# Fitting a minibinder to a bacterial RNA helicase

The surface this minibinder covers combines exposed strands with loops that mix aromatic and charged side chains. It belongs to an ATP-dependent RNA helicase from Methylobacteriaceae, and the sequence here may represent just one domain.

Target: MPSFMNTLGAVSRRGQWRFRHVFRSADERGRLDITDAGLIDFSTCSEVAIEVTPRAPHRGCWSGREPVPVLAASLASGTLVVSNPGLVEAVFPAGSLFDVPPGLYDVRVLVTIGPETEEVFCEPVEFA

The 85-residue binder faces it with three strands and a helix.

Starting design: MRYTVEVRVKRLAPGYFRVRARAVDERGREFELTELFQSDDPDEFNERIARNVTRRFLEEISGRRVPREAMDGVPLNGRFTKVID

A model of the two together, with the target as the first chain:
């Protein structure tokens, strides 16, 4: 589903946080393709990463320069797992958010294909 | 409600595309979409998919139906205004 109000919800800063998302292609009607053929194939990506950044009220995913992430995971660091096709997961152990102030953040997923790194997901999360 | 909409479509790799859209309503509320699609079809079909993704986005933020014809002539790498009642 295209989502303008999709949030990852509220996440406790005290416990473990598991990010999990299944990436799907849109179909010709503009809806998510729920068949197996609709799962996004990440096999051509040299890197997949998650970056969590503070959410500014007037900012979206259009700004070119991003702030320094407060939390990150990647294939290269071994903290993010891709179960191809479509599934991206990262587990942030208990204590990872201890020094992260409560508030609204953007969870961004970035993929590297050849020389280019592109943002393919950006959704708000609340750390409480 | 009147929406100012900006849409960008980018081919990330052969057969892989990203649609990004931003809409601002007349009350100043902002909405954003990032969506992917895979397609080996001719460019006309790829444009149709991107146009339908944008149409569904407008339906979700407005709560109204947006017929396919309302998207005729809408730029896929540009800005437009659409009134949705």
């Amino acid at each position: 589903m295209p989502s303008f109000m999709n949030t990852l919800g509220a996440v406790s800063r005290r416990g473990q946080w598991r990010f999990r998302h299944v990436f799907r292609s849109a179909d010709e009607r503009g809806r998510l393709d729920i068949t197996d053929a609709g799962l996004i194939d990440f096999s051509t990506c040299s890197e997949v990463a998650i970056e969590v950044t503070p959410r500014a009220p007037h900012r979206g995913c259009w700004s070119g320069r991003e702030p320094v992430p407060v939390l990150a995971a990647s294939l290269a660091s071994g903290t993010l797992v891709v179960s191809n096709p479509g599934l991206v997961e990262a587990v942030f152990p208990a204590g990872s958010l201890f020094d992260v102030p409560p508030g609204l953040y953007d969870v961004r997923v970035l993929v590297t294909i050849g020389p280019e790194t592109e943002e393919v997901f950006c959704e708000p999360v609340e750390f409480a | 409600m009147r929406y100012t909409v900006e849409v960008r479509v980018k081919r990330l790799a052969p057969g892989y595309f990203r649609v990004r859209a931003r809409a601002v309503d007349e009350r100043g509320r902002e909405f954003e979409l990032t969506e992917l699609f895979q397609s080996d079809d001719p460019d006309e079909f790829n444009e149709r998919i991107a146009r339908n993704v944008t149409r569904r986005f407008l339906e979700e933020i407005s709560g109204r139906r947006v017929p396919r014809e309302a998207m005729d002539g809408v730029p896929l790498n540009g800005r437009f205004t659409k009134v949705i009642d």

All structures and effects described here are computed predictions, not measurements. Each mutant is compared with the current lead, the best design up to that point, and every mutation is in the binder.

## Glutamate 35 to glutamine

This mutation in the third strand is expected to help. Glutamate only grazes the target, whereas glutamine rests against target Phe4 and Ala26 and hydrogen-bonds to the Arg24 backbone. A neutral amide probably suits this spot because it is easier to bury and can donate a hydrogen bond. The mutant becomes the current lead.

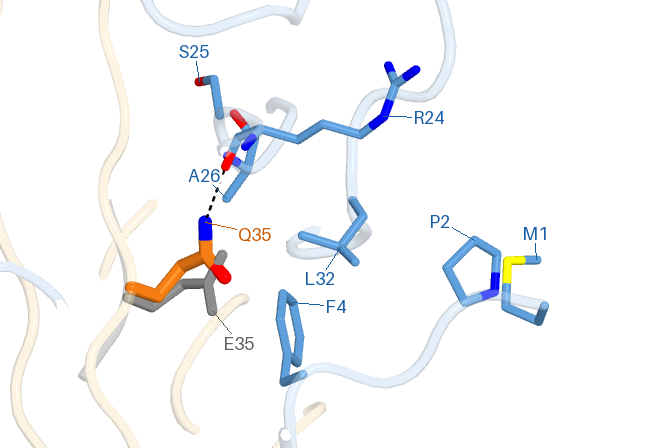
Glutamate 35 (gray) to glutamine (orange), with target residues including Phe4, Arg24 and Ala26 in blue. The close-ups each come from a single predicted structure, whose polar contacts are dashed; the discussion ignores those that don't recur across predictions.

## Glutamine 35 to tyrosine

Tyrosine at the same position is expected to hurt. It keeps the contacts with target Phe4 and Ala26 but loses the bond to Arg24, suggesting that packing alone is not enough here. Gln35 stays.

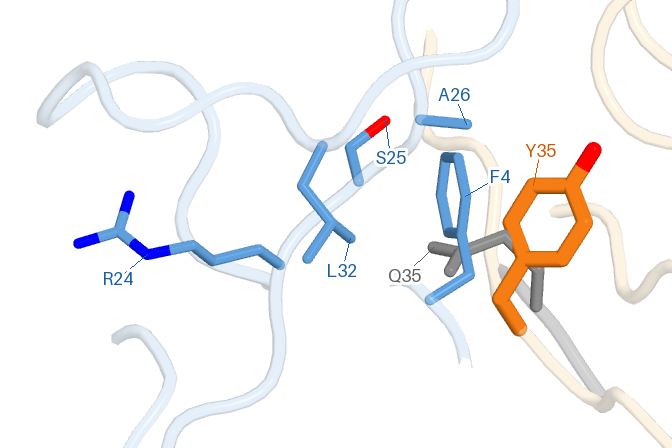
Glutamine 35 to tyrosine, near target Phe4, Arg24 and Ala26.

## Aspartate 41 to lysine

Reversing this loop charge is expected to help, and Lys41 is carried forward. Neither side chain touches the target consistently in this comparison, so direct contacts do not explain the gain. Longer-range electrostatics may contribute.

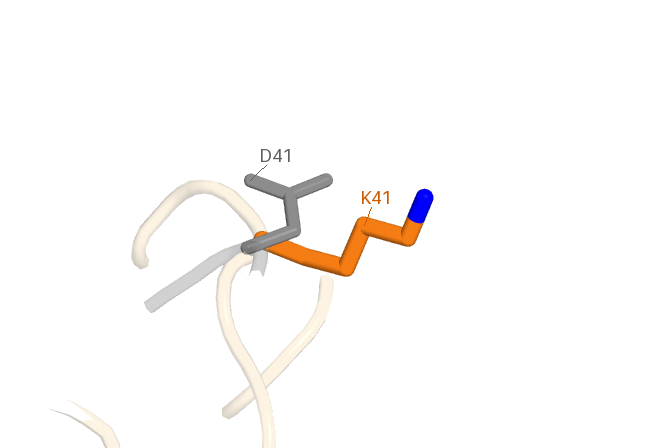
Aspartate 41 to lysine, with no target residue close enough to draw.

## Glutamine 35 to alanine, leucine 36 to isoleucine, valine 53 to arginine

Together, these mutations are expected to hurt badly, and they are dropped. The binder can no longer be placed reliably. Alanine removes the Gln35 amide, isoleucine reshapes a strand residue that lies against target Ile40 and Val120, and arginine adds bulk to the helix. Any of them could be responsible.

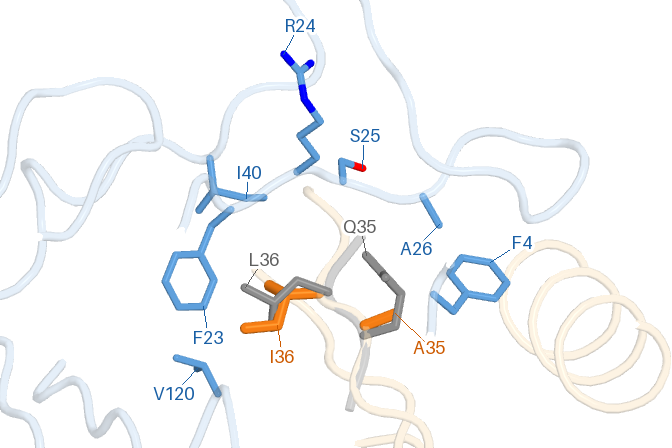
Leucine 36 to isoleucine and glutamine 35 to alanine, overlaid on the earlier pose near target Phe4, Ala26, Ile40 and Val120.

## Glutamine 35 to glutamate, glutamine 38 to arginine, valine 53 to arginine

This combination is expected to hurt severely, leaving no dependable model of the complex. It restores the less favored Glu35, enlarges helix position 53 and replaces strand residue Gln38, which nestles against target Ser25 and Ile40. The effects cannot be separated, and the current lead stands.

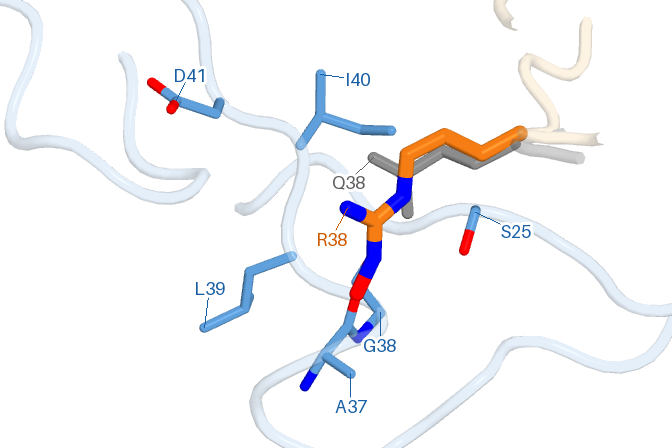
Glutamine 38 to arginine, near target Ser25, Ala37 and Ile40.

## Phenylalanine 57 to tryptophan

A larger ring on the helix is expected to make little difference. Phenylalanine leans on target Met5 and tryptophan on Phe4, apparently an even trade of hydrophobic contacts. Phe57 remains.

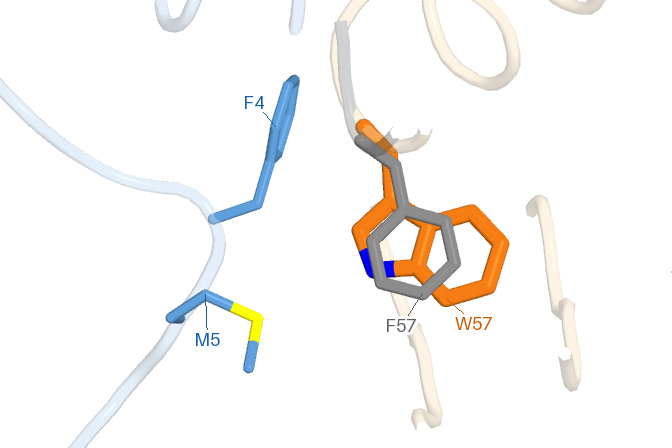
Phenylalanine 57 to tryptophan, beside target Phe4 and Met5.

## Proline 75 to arginine

No real change is expected from this loop mutation, which is not kept. Neither residue makes lasting contact with the target.

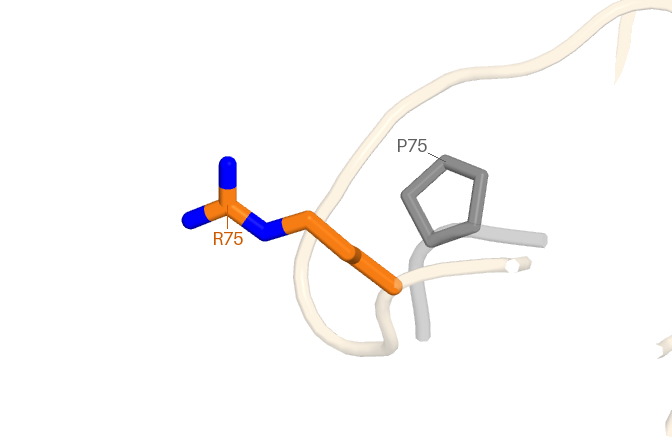
Proline 75 to arginine, with no target residue within drawing range.

## Leucine 12 to histidine, valine 53 to leucine, glutamate 60 to leucine

These three are expected to hurt greatly and are set aside. In the current lead, Leu12 on the first strand lies against target Glu118. On the helix, Val53 skims the surface and Glu60 hydrogen-bonds to target Ser3 and the Phe4 backbone. The mutant's placement is too uncertain to show which change matters.

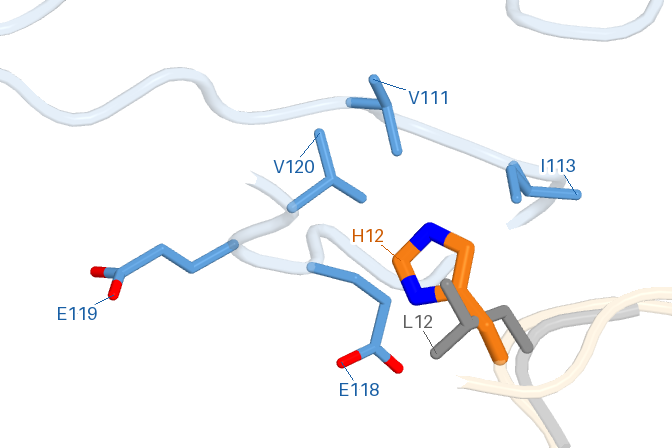
Leucine 12 to histidine, overlaid on the earlier pose near target Ile113 and Glu118.

## Tyrosine 16 to arginine, glutamine 35 to serine, glutamine 38 to tryptophan

Changing these strand positions is expected to hurt a great deal, and no convincing bound arrangement emerges. Tyr16 only brushes target Ile40 and Asp41, so losing the two well-connected glutamines is a plausible, though unproven, cause. The current lead is unchanged.

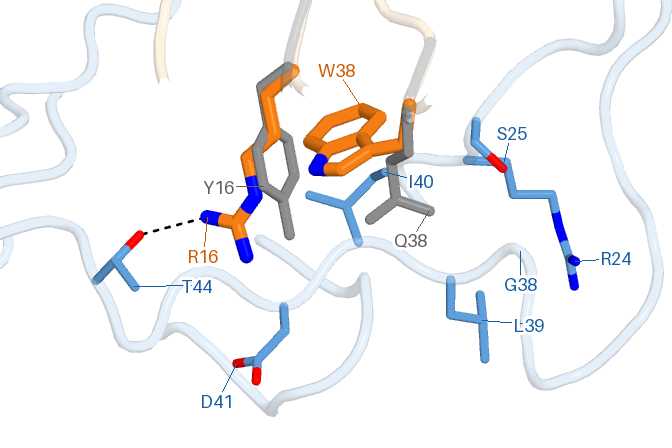
Glutamine 38 to tryptophan and tyrosine 16 to arginine, near target Ser25, Ile40 and Asp41.

## Glutamine 38 to aspartate, arginine 56 to asparagine, arginine 64 to aspartate

This mutant is expected to hurt and is discarded. The shorter Asp38 keeps its backbone bond to target Ser25 but loses its packing against Ser25 and Ile40 and its bond to Ala37. Binder Leu36 also loses its backbone pairing with target Ala26. On the helix, Asn56 still reaches target Phe4 and Arg31, while loop position 64 stays out of contact. A loosened third strand may be the cause, though no mutation is isolated.

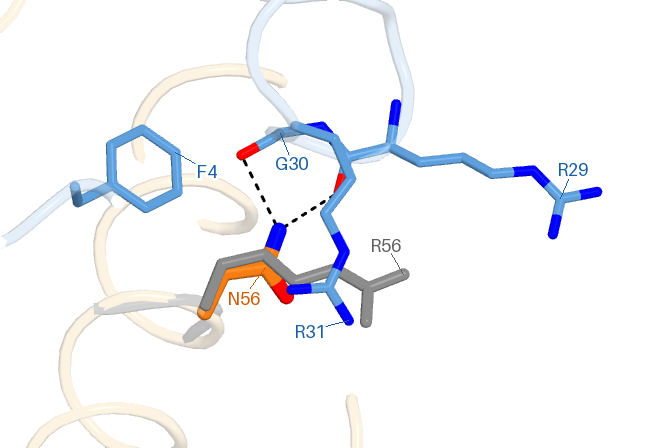
Arginine 56 to asparagine, near target Phe4, Arg29, Gly30 and Arg31.

## Glutamate 32 to lysine

The expected effect of this third-strand reversal is neutral. Glutamate hardly reaches target Met5, while lysine settles against target Gly60 but approaches the positive Arg55. Packing and repulsion may cancel out. Glu32 stays.

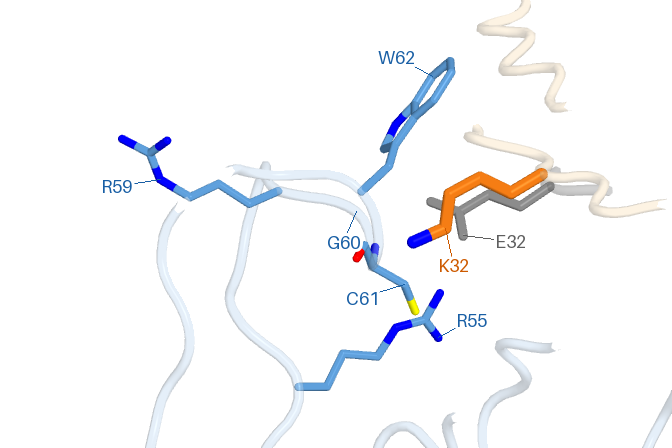
Glutamate 32 to lysine, near target Arg55, Arg59 and Gly60.

## Glutamate 60 to tyrosine

Tyrosine on the helix is expected neither to help nor to hurt. It gives up glutamate's hydrogen bonds to target Ser3 and Phe4 and lies against Phe4 and Met5, which may compensate. It is not adopted.

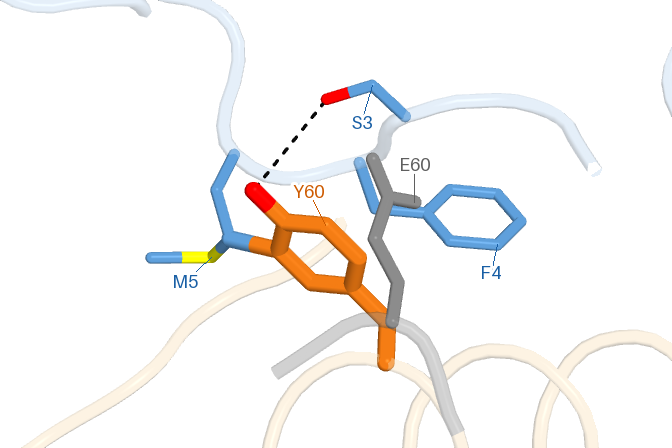
Glutamate 60 to tyrosine, beside target Ser3, Phe4 and Met5.

## Phenylalanine 45 to leucine

Trimming this helix residue is expected to change little. The ring's contact with target Glu28 disappears, suggesting that it adds little. The current lead keeps phenylalanine.

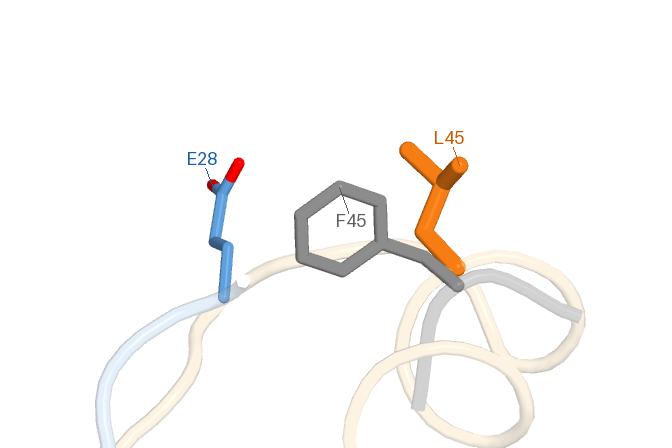
Phenylalanine 45 to leucine, near target Glu28.

## Tyrosine 16 to leucine, threonine 34 to isoleucine, phenylalanine 45 to threonine

This trio is expected to help, and all three enter the current lead. On the third strand, Thr34 touches only target Val120, whereas Ile34 spreads across Glu119, Val120, Phe121 and Cys122. Leu16 on the second strand and Thr45 on the helix make only glancing contact, and binder Gln38 gains bonds to the backbone of target Leu39 and Asp41. Better hydrophobic packing by isoleucine is a likely contributor, but the result belongs to the set.

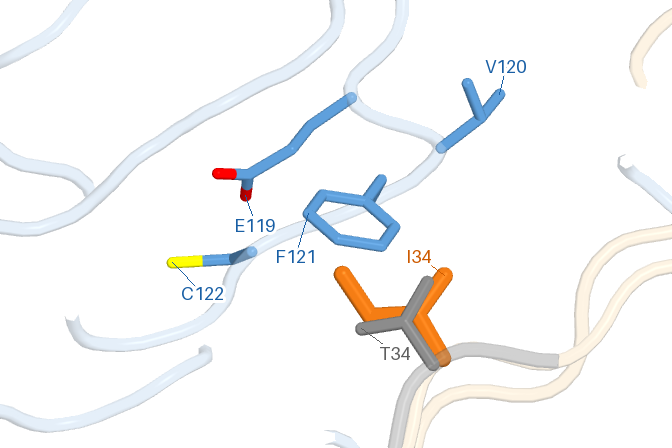
Threonine 34 to isoleucine, beside target Glu119, Val120, Phe121 and Cys122.

## Glutamate 60 to arginine

Arginine at this helix position is expected to leave things much as they are. It loses the contacts with target Ser3 and Met5 and only grazes Phe4, implying that glutamate's interactions are dispensable. Glu60 is retained.

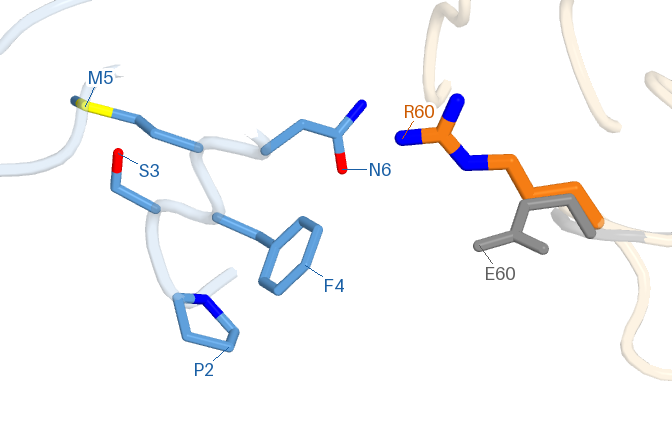
Glutamate 60 to arginine, near target Ser3, Phe4 and Met5.

## Arginine 20 to tyrosine

Little effect is expected from this second-strand mutation. Arginine forms a salt bridge with target Glu119, bonds to the Cys61 backbone and rests on Trp62, while tyrosine merely skims Arg59 and Gly60. The contacts do not explain why that loss is tolerated. Arg20 stays.

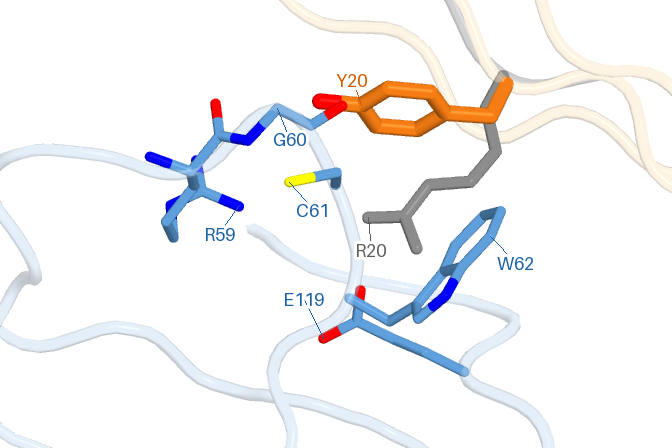
Arginine 20 to tyrosine, near target Cys61, Trp62 and Glu119.

## Threonine 45 to valine

Swapping a hydroxyl for a methyl on the helix is expected to be neutral. Both residues scarcely reach target Glu28, so polarity probably matters little here. Thr45 remains.

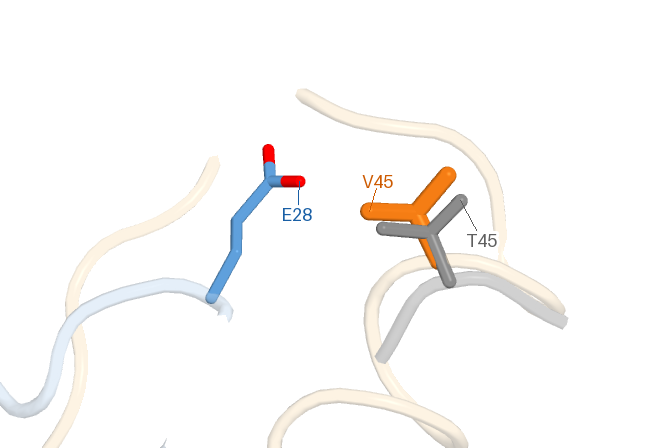
Threonine 45 to valine, near target Glu28.

## What this target wants from a binder

The best design in the series carries Leu16, Ile34, Gln35, Lys41 and Thr45. It is predicted to be far better than the start, with a confidently modelled interface.

Final design: MRYTVEVRVKRLAPGLFRVRARAVDERGREFELIQLFQSDKPDETNERIARNVTRRFLEEISGRRVPREAMDGVPLNGRFTKVID

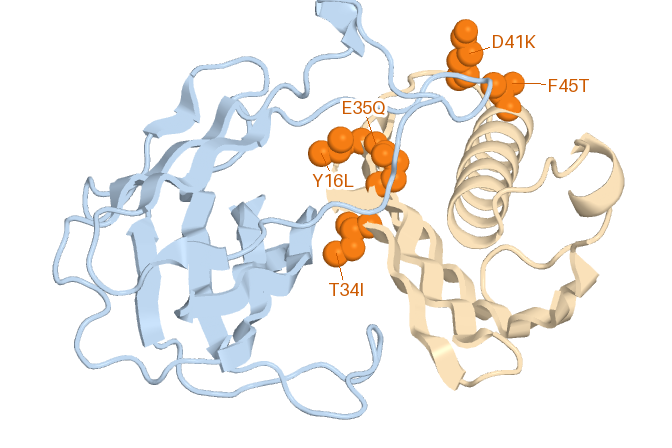
The whole complex, with the target pale blue, the binder pale orange and side chains that differ from the start as orange spheres.

The predictions favor an interface centered on the binder's third strand. Hydrophobic side chains at 34 and 36 cover the patch around target Val120, and the Leu36 backbone pairs with target Ala26. Position 35 does best with glutamine, which both packs and bonds to the target backbone. Gln38 plays a similar role around target Ile40.

Around that center, binder Lys10, Arg18 and Arg20 form salt bridges with target Glu118 or Glu119, although Arg20 is replaceable. Lysine is favored over aspartate at 41, and in the final model it joins binder Arg48 in pairing with target Glu28. Binder positions 32, 45, 57, 60 and 75 tolerate the single mutations tried.

The predictions argue against glutamate or tyrosine at 35, and against combinations that replace Gln35 or Gln38. Every mutant with a larger residue at 53 also fares much worse, but always alongside other mutations, so that warning is tentative.